# Designing a minibinder for an Emiliania huxleyi DNA helicase

The target is the DNA 3'-5' helicase of Emiliania huxleyi, possibly a single domain of it.

Target sequence: MAHSLGWLIAALQKEPEFTLVLVSTTKLCENVCKLLRDYEVSADCFHAQMAEEDKKVAQSNFEEAKVLVFVATMGSFGMGVHSSKPIKHVVHYGAPQSLEDYYNEVGRAGRDGAHARCTLILTSE

Starting binder sequence: DDWWKFELTFQKDPDEDEDEEELREIFEELLRLLRELFRENENVTVVLTIEFSGDRIIVRVEIFRR

Here is the predicted structure of the unmutated complex.
Amino acid sequence: MAHSLGWLIAALQKEPEFTLVLVSTTKLCENVCKLLRDYEVSADCFHAQMAEEDKKVAQSNFEEAKVLVFVATMGSFGMGVHSSKPIKHVVHYGAPQSLEDYYNEVGRAGRDGAHARCTLILTSE
Amino acid sequence: DDWWKFELTFQKDPDEDEDEEELREIFEELLRLLRELFRENENVTVVLTIEFSGDRIIVRVEIFRR
Repeated sequence: MAHSLGWLIAALQKEPEFTLVLVSTTKLCENVCKLLRDYEVSADCFHAQMAEEDKKVAQSNFEEAKVLVFVATMGSFGMGVHSSKPIKHVVHYGAPQSLEDYYNEVGRAGRDGAHARCTLILTSE
Repeated sequence: DDWWKFELTFQKDPDEDEDEEELREIFEELLRLLRELFRENENVTVVLTIEFSGDRIIVRVEIFRR
């Protein structure tokens, strides 16, 4: 995990940009968020197993762009949630559930014609 | 730690709908090929990046071994 995300951490430390990281499980969501915070990258996590007040705070931080990185489980983060700033990078850590979901999530980064990136990380485990 | 790197560049078509379908087909074929790679190899990480840069779409595949 740390090795496969080391490039993202280094890139964010050099040039901060608003990033959405999508993961497959709640445990991975919390672990990725902790890893980012351990390297002093501003991050929140969001998944269905969180207490309701924690979800509200995390969602508010995302909508107001108060954190640099938002880590969420795929499927907990619907199309109806919007941030005040454009997302510059969407990272999928793990396989998306469907190509339709992947394209919708990628489309969030590329909507306004500005430079944006979408990265999919797959491991053979 | 980069072992293999492949990069494709596409010019954005004024008809956005056809570009999205063509990109979807290419992406589906890439995923099929990557599934075969995973089946034949262990300890492989693949990083697939799609960059939207002005009127271009850049698809990059990086394959790493541990």

Every structure and binding change here comes from a computer model's assessment of predicted interfaces, and none is measured.

## Round 1

The binder's Ile50, in its second strand, hydrogen-bonds backbone to backbone with the target's Cys118. With isoleucine 50 changed to aspartate, how does binding compare with the starting design, our running best?

Result: It is predicted to be weaker. The model finds no convincing way to dock the variant. Aspartate is charged and a poor strand former, so it probably unsettles the pairing, even though that bond uses only backbone atoms.

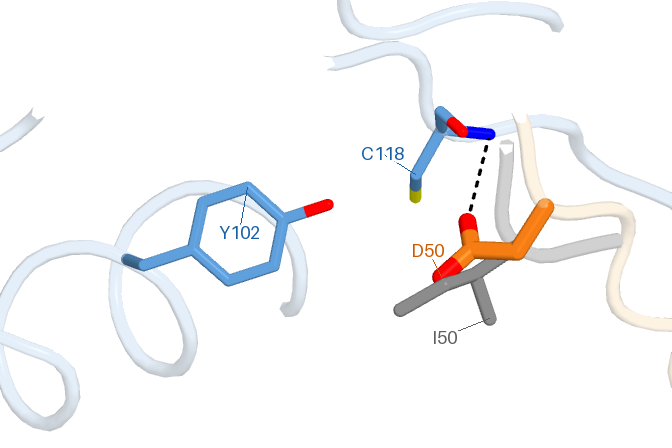
Isoleucine 50 to aspartate near the target's Tyr102 and Cys118, with the old side chain gray, the new one orange and target residues blue. The close-ups each come from a single predicted structure, whose polar contacts are dashed; the discussion ignores those that don't recur across predictions.

## Round 2

Asn41, in a binder loop, only grazes the target's Ser124. Would you expect asparagine 41 to glutamine to loosen the binder's hold?

Result: No, the predicted hold is about the same. Glutamine also just brushes Ser124, so a longer amide seems to find nothing new. The starting design stays.

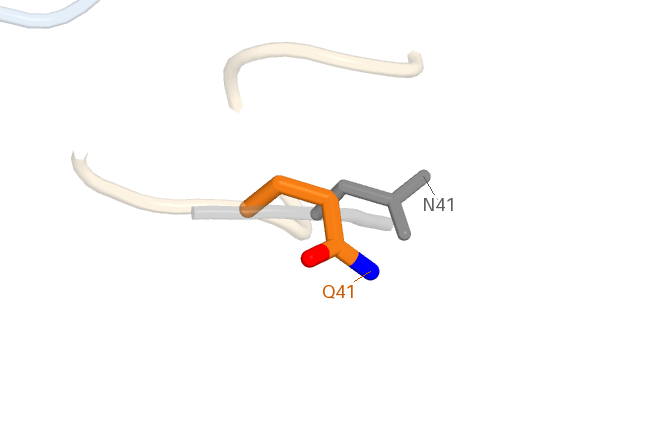
Asparagine 41 to glutamine, with no target residue near enough to draw.

## Round 3

Consider threonine 49 to valine, at a strand position in faint contact with the target's Cys118 and Thr119. Does it raise, lower or preserve binding?

Result: Predicted binding is preserved. Valine rests against the target's Arg117 and Thr119, but this brings no clear gain and is not kept. Both side chains are β-branched and suit a strand, which may make them interchangeable.

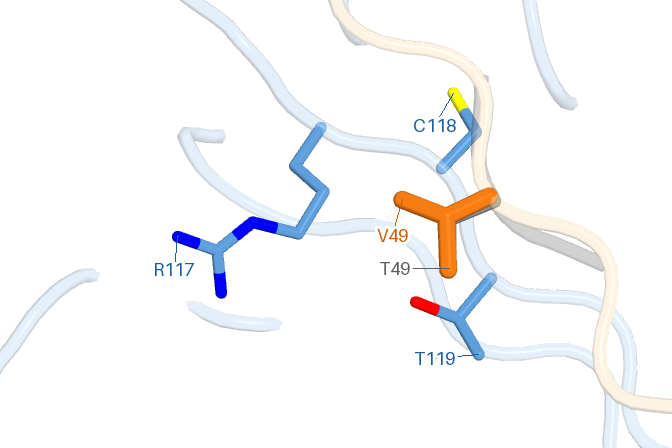
Threonine 49 to valine beside the target's Arg117, Cys118 and Thr119.

## Round 4

The binder's Val46 pairs its backbone with the target's Leu122. Is binding impaired by valine 46 to asparagine?

Result: Yes, the model predicts impairment and cannot place the binder reliably. As in round 1, a polar residue with little taste for strands replaces a branched hydrophobic one, probably destabilizing the paired edge.

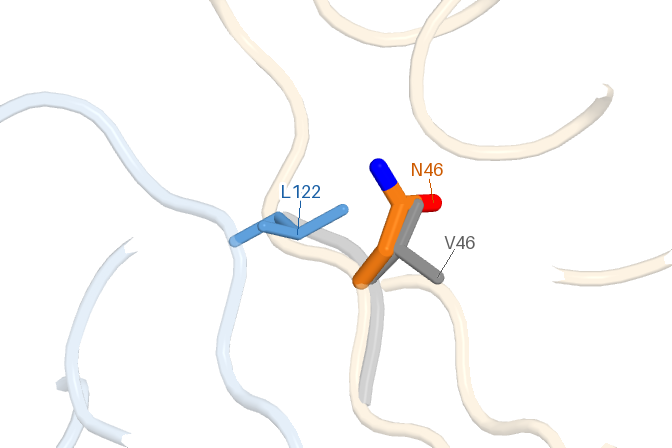
Valine 46 to asparagine beside the target's Leu122.

## Round 5

Take phenylalanine 27 to leucine, valine 47 to alanine and leucine 48 to phenylalanine together. The binder's helical Phe27 lies against the target's Leu99 and Tyr102, Val47 meets Ile121, and Leu48 both packs and pairs backbones with Leu120. Might this variant bind more poorly?

Result: No, binding should be similar, and the running best stands. Leu27 now meets the target's Tyr103 and Ala47 its Trp7. Phe48 keeps the backbone bond to Leu120 but not the packing, while the binder's Thr49 gains a hydrogen bond to Thr119. This all-hydrophobic reshuffle appears tolerated, though individual gains and losses could cancel.

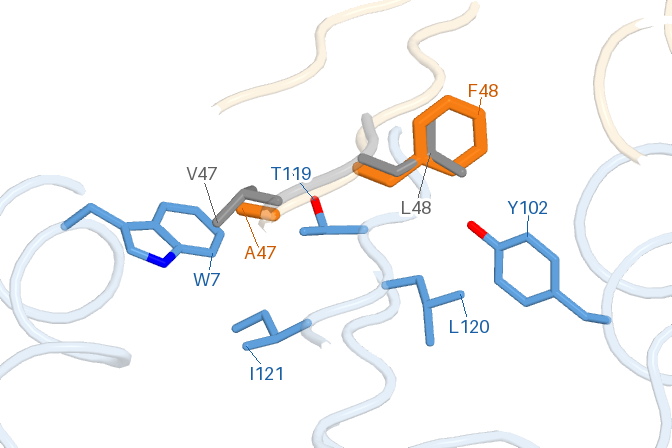
Leucine 48 to phenylalanine and valine 47 to alanine, with the target's Trp7, Tyr102, Thr119, Leu120 and Ile121.

## Round 6

Return to the binder's Asn41, at the fringe of the target's Ser124. How does the asparagine 41 to lysine variant bind compared with the running best?

Result: It is predicted to bind about as well, and is not adopted. Lysine makes no lasting contact with the target. Together with round 2, this suggests that position 41 contributes little.

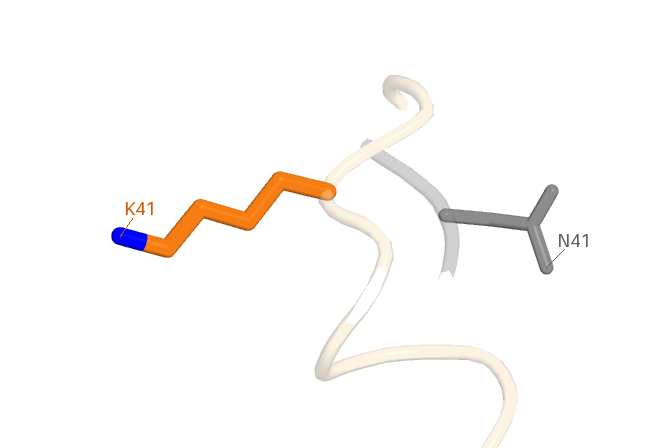
Asparagine 41 to lysine, with no target residue within drawing range.

## Round 7

Next door, the binder's Glu42 also skims the target's Ser124. Would you expect glutamate 42 to threonine to loosen the hold?

Result: No, the computed hold is essentially unchanged. Threonine stays at the margin of Ser124, and the binder's Thr45 picks up a hydrogen bond to the target's Thr123. The charge at 42 seems dispensable, but the substitution is not carried forward.

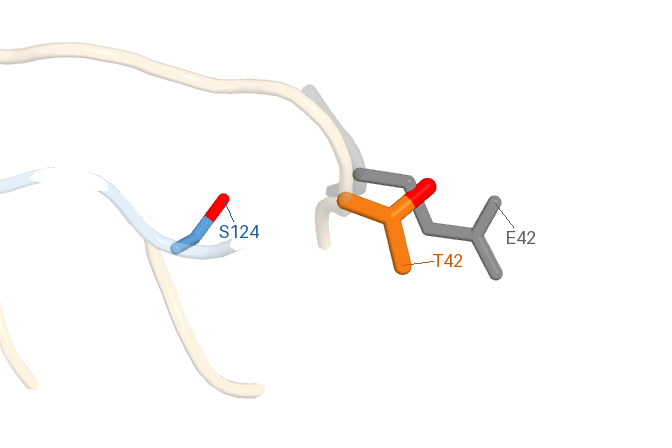
Glutamate 42 to threonine near the target's Ser124.

## Round 8

Consider leucine 48 to arginine, where the binder's leucine lies against the target's Leu120 and bonds to its backbone. Does this raise, lower or preserve binding?

Result: It lowers predicted binding, and no dependable complex emerges. Arginine likely forces a charge into hydrophobic surroundings, where the phenylalanine of round 5 could be accommodated.

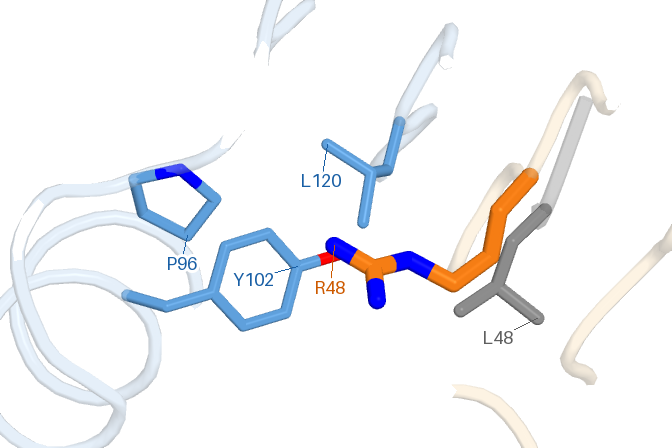
Leucine 48 to arginine, overlaid on the earlier design's pose, with the target's Pro96, Tyr102 and Leu120.

## Round 9

The binder's Phe27 contacts the target's Leu99 and Tyr102, and its Glu51 lies along Arg117. Is binding impaired by phenylalanine 27 to tyrosine with glutamate 51 to leucine?

Result: Yes, it is predicted to suffer, with the binder's placement left uncertain. Tyrosine may bury a hydroxyl unfavorably, and leucine removes a negative charge beside the target's arginine. Either or both could be responsible.

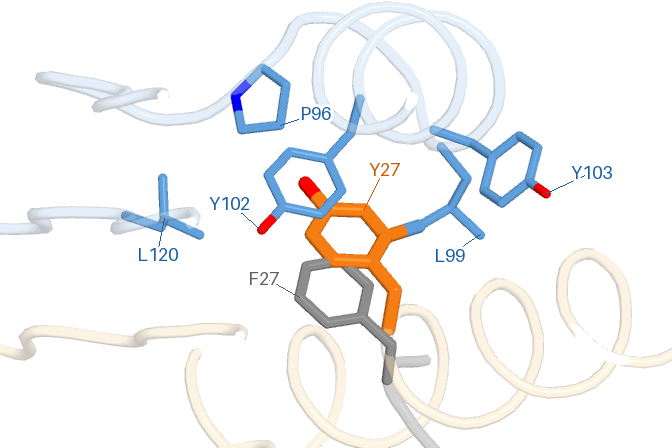
Phenylalanine 27 to tyrosine among the target's Pro96, Leu99, Tyr102, Tyr103 and Leu120.

## Round 10

Now pair phenylalanine 27 to isoleucine with valine 47 to isoleucine. The binder's Phe27 sits on the target's Leu99 and Tyr102, and Val47 on Ile121. Might poorer binding be expected?

Result: No, it should bind better, and this becomes the running best. Ile27 only brushes Tyr102, while Ile47 reaches the target's Trp7. Less bulk in the helix may ease the fit, or the larger strand residue may pack better, but their contributions cannot be separated.

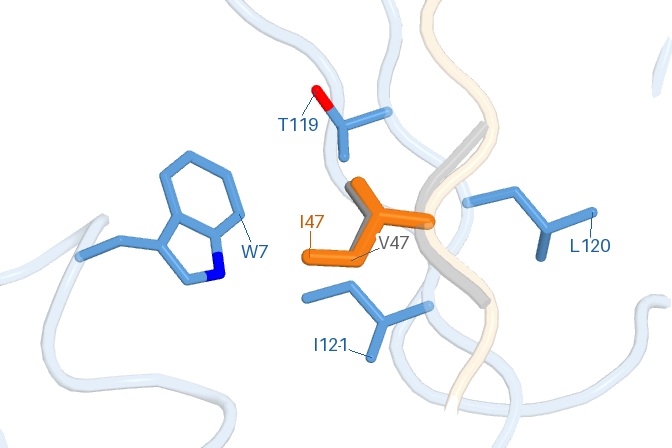
Valine 47 to isoleucine with the target's Trp7, Thr119, Leu120 and Ile121.

## Round 11

In this design, the binder's helical Leu31 lightly touches the target's Leu99 and Leu120. How does the leucine 31 to glutamate variant compare?

Result: It is predicted to bind more weakly, with no trustworthy docked arrangement. Even a light contact can lie in a greasy environment, and a carboxylate facing these leucines would probably lose water without finding a partner.

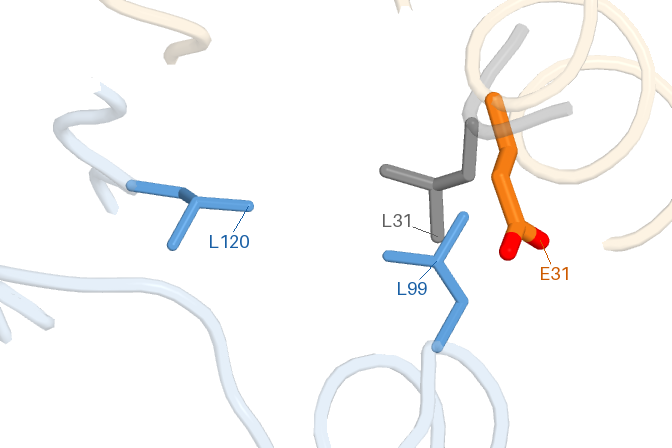
Leucine 31 to glutamate facing the target's Leu99 and Leu120.

## Round 12

A helical turn further on, the binder's Arg35 has no stable contact with the target. Would you expect arginine 35 to methionine to loosen the hold?

Result: No, the predicted hold tightens greatly, making this the running best. Methionine itself only grazes the target's Ala95 and Leu122, but other contacts shift. The binder's Leu31 settles against Tyr102, Thr45 hydrogen-bonds to Thr123, and Glu42 takes over from Asn43 and Val44 in backbone bonding to Ser124. Removing a charge beside a nonpolar patch plausibly lets the helix seat better.

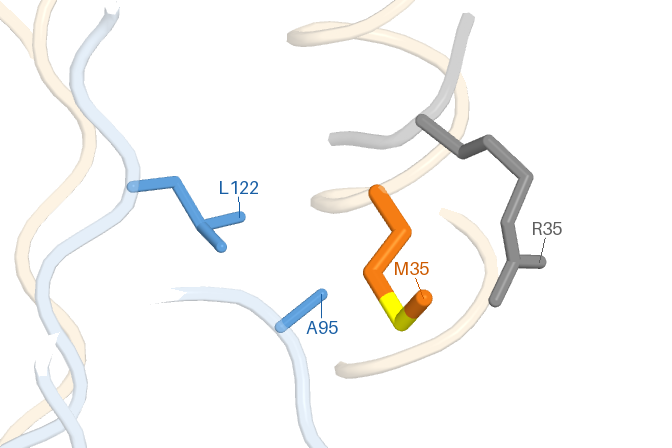
Arginine 35 to methionine near the target's Ala95 and Leu122.

## Round 13

Consider arginine 24 to phenylalanine with arginine 66 to histidine. The binder's Arg24 packs against the target's Tyr103 and shares a backbone hydrogen bond with it, while Arg66 now has no persistent partner. Is binding raised, lowered or preserved?

Result: The model has it preserved, so neither is kept. Phe24 retains both interactions with Tyr103, and His66 leans on the target's Glu125. A ring can apparently stand in for arginine's long side chain at 24.

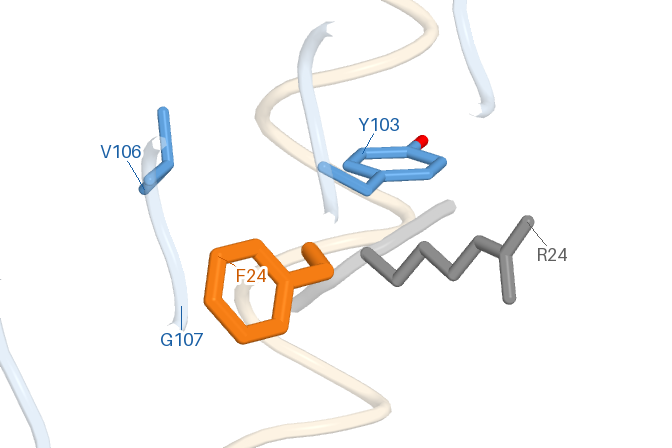
Arginine 24 to phenylalanine with the target's Tyr103, Val106 and Gly107.

## Round 14

The binder's Phe38, late in the helix, covers the target's Leu122 and Thr123. Is binding impaired by phenylalanine 38 to lysine?

Result: No, predicted binding holds level, and Phe38 stays. Lysine keeps that packing and adds a hydrogen bond to the target's Ser124. Its carbon chain can probably cover the leucine while its charged tip reaches polar surroundings.

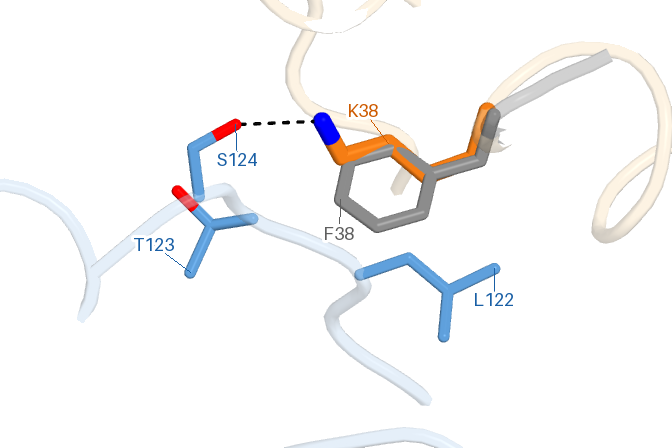
Phenylalanine 38 to lysine beside the target's Leu122, Thr123 and Ser124.

## Round 15

The binder's Met35 is in glancing contact with the target's Ala95 and Leu122. Might methionine 35 to valine give poorer binding?

Result: No, binding should be similar, and methionine is retained. Valine grazes the same residues. Since so different a shape serves equally, round 12's gain probably came from trading arginine for something nonpolar, more than from methionine's particular fit.

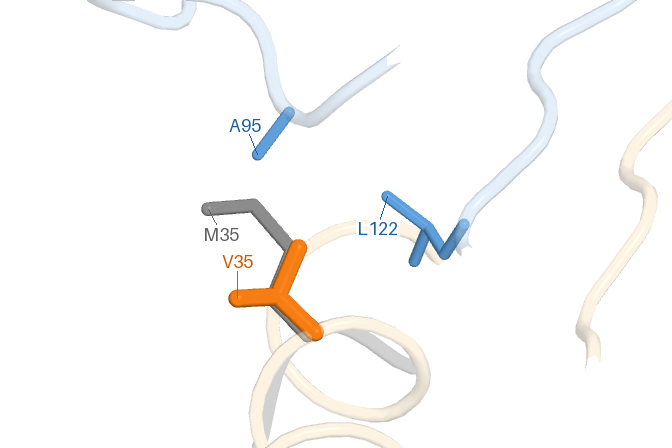
Methionine 35 to valine near the target's Ala95 and Leu122.

## Round 16

Combine leucine 48 to tryptophan with arginine 66 to asparagine. The binder's Leu48 packs and pairs with the target's Leu120, whereas Arg66 has no regular contact. How does this variant compare with the running best?

Result: It is predicted to bind more weakly. Yet Trp48 keeps the Leu120 interactions and adds packing and a hydrogen bond with the target's Tyr102, while Asn66 bonds to Ser124 and touches Glu125. Among other shifts, the binder's Val46 loses its packing on Leu122, and Glu42 cedes its Ser124 bond to Asn43. The contacts do not readily explain the decline. Tryptophan may crowd the interface, but it is not tested alone.

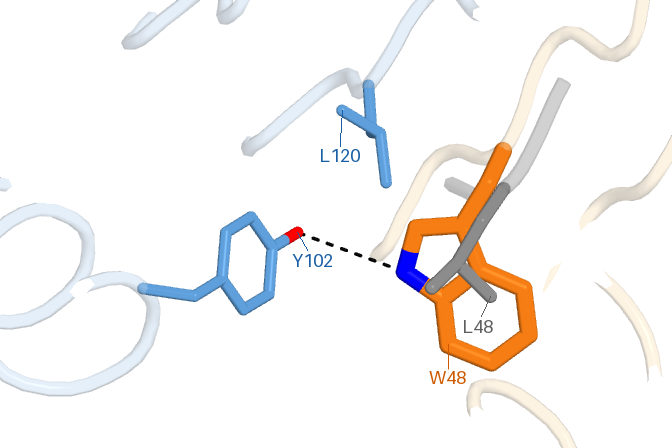
Leucine 48 to tryptophan beside the target's Tyr102 and Leu120.

## Round 17

Take aspartate 1 to glutamine, leucine 31 to valine and serine 53 to aspartate. The binder's Asp1 has no settled contact, Leu31 rests on the target's Leu99 and Tyr102, and Ser53 skims His115. Would you expect these to loosen the hold?

Result: No, the predicted hold tightens, and all three are kept. Val31 meets Leu120 as well as Leu99 and Tyr102, Asp53 packs against His115, and the binder's Met35 reaches the target's Pro96. Gln1 remains unengaged. Valine may let the helix nestle closer, and aspartate may complement histidine, but no single substitution can be credited.

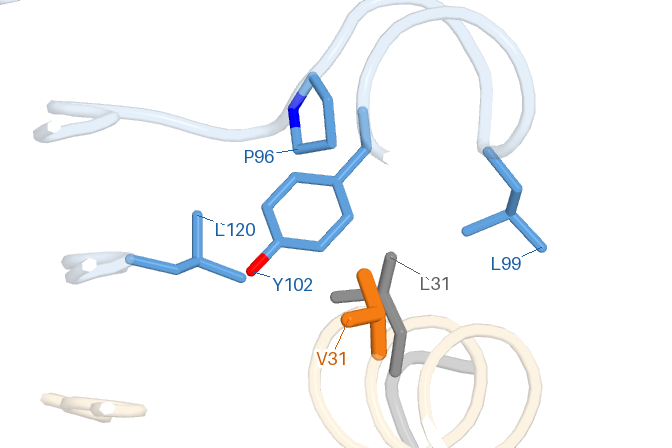
Leucine 31 to valine among the target's Pro96, Leu99, Tyr102 and Leu120.

## What this target wants from a binder

The best design combines the substitutions of rounds 10, 12 and 17. It has a confidently modelled interface and is predicted to bind far better than the start.

Final binder sequence: QDWWKFELTFQKDPDEDEDEEELREIIEELVRLLMELFRENENVTVILTIEFDGDRIIVRVEIFRR

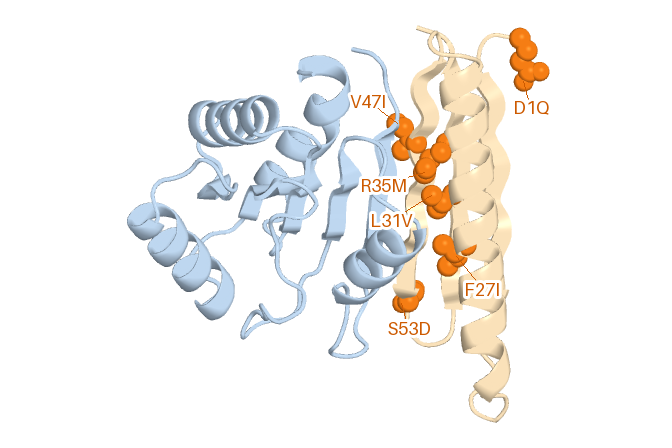
The final complex, with the target pale blue, the binder pale orange and side chains that differ from the start as orange spheres.

The predictions favor a binder strand that pairs with the target's exposed strand: binder Val46, Leu48, Ile50 and Phe52 bond to the backbones of Leu122, Leu120, Cys118 and Ala116. Positions 46, 48 and 50 do best kept hydrophobic, since asparagine, arginine and aspartate, respectively, each cost a reliable complex. The design also carries Ile47, with Glu51 and Asp53 beside the target's Arg117 and His115, though none is tested alone.

They also favor a binder helix that presents modest nonpolar side chains at 27, 31 and 35 toward the target's surface around Pro96, Leu99, Tyr102 and Leu120. Methionine or valine suits position 35, where replacing arginine brings the largest predicted gain. Position 24 against Tyr103 and position 38 against Leu122 accept either an aromatic ring or a long basic side chain, and loop positions 41 and 42 tolerate the polar replacements tried.

The models chiefly discourage charge at 31, 35, 48 and 50, and give reason for caution over tyrosine at 27, leucine at 51 and tryptophan at 48, each seen only within a weaker pair. Extra contacts alone do not guarantee better predicted binding.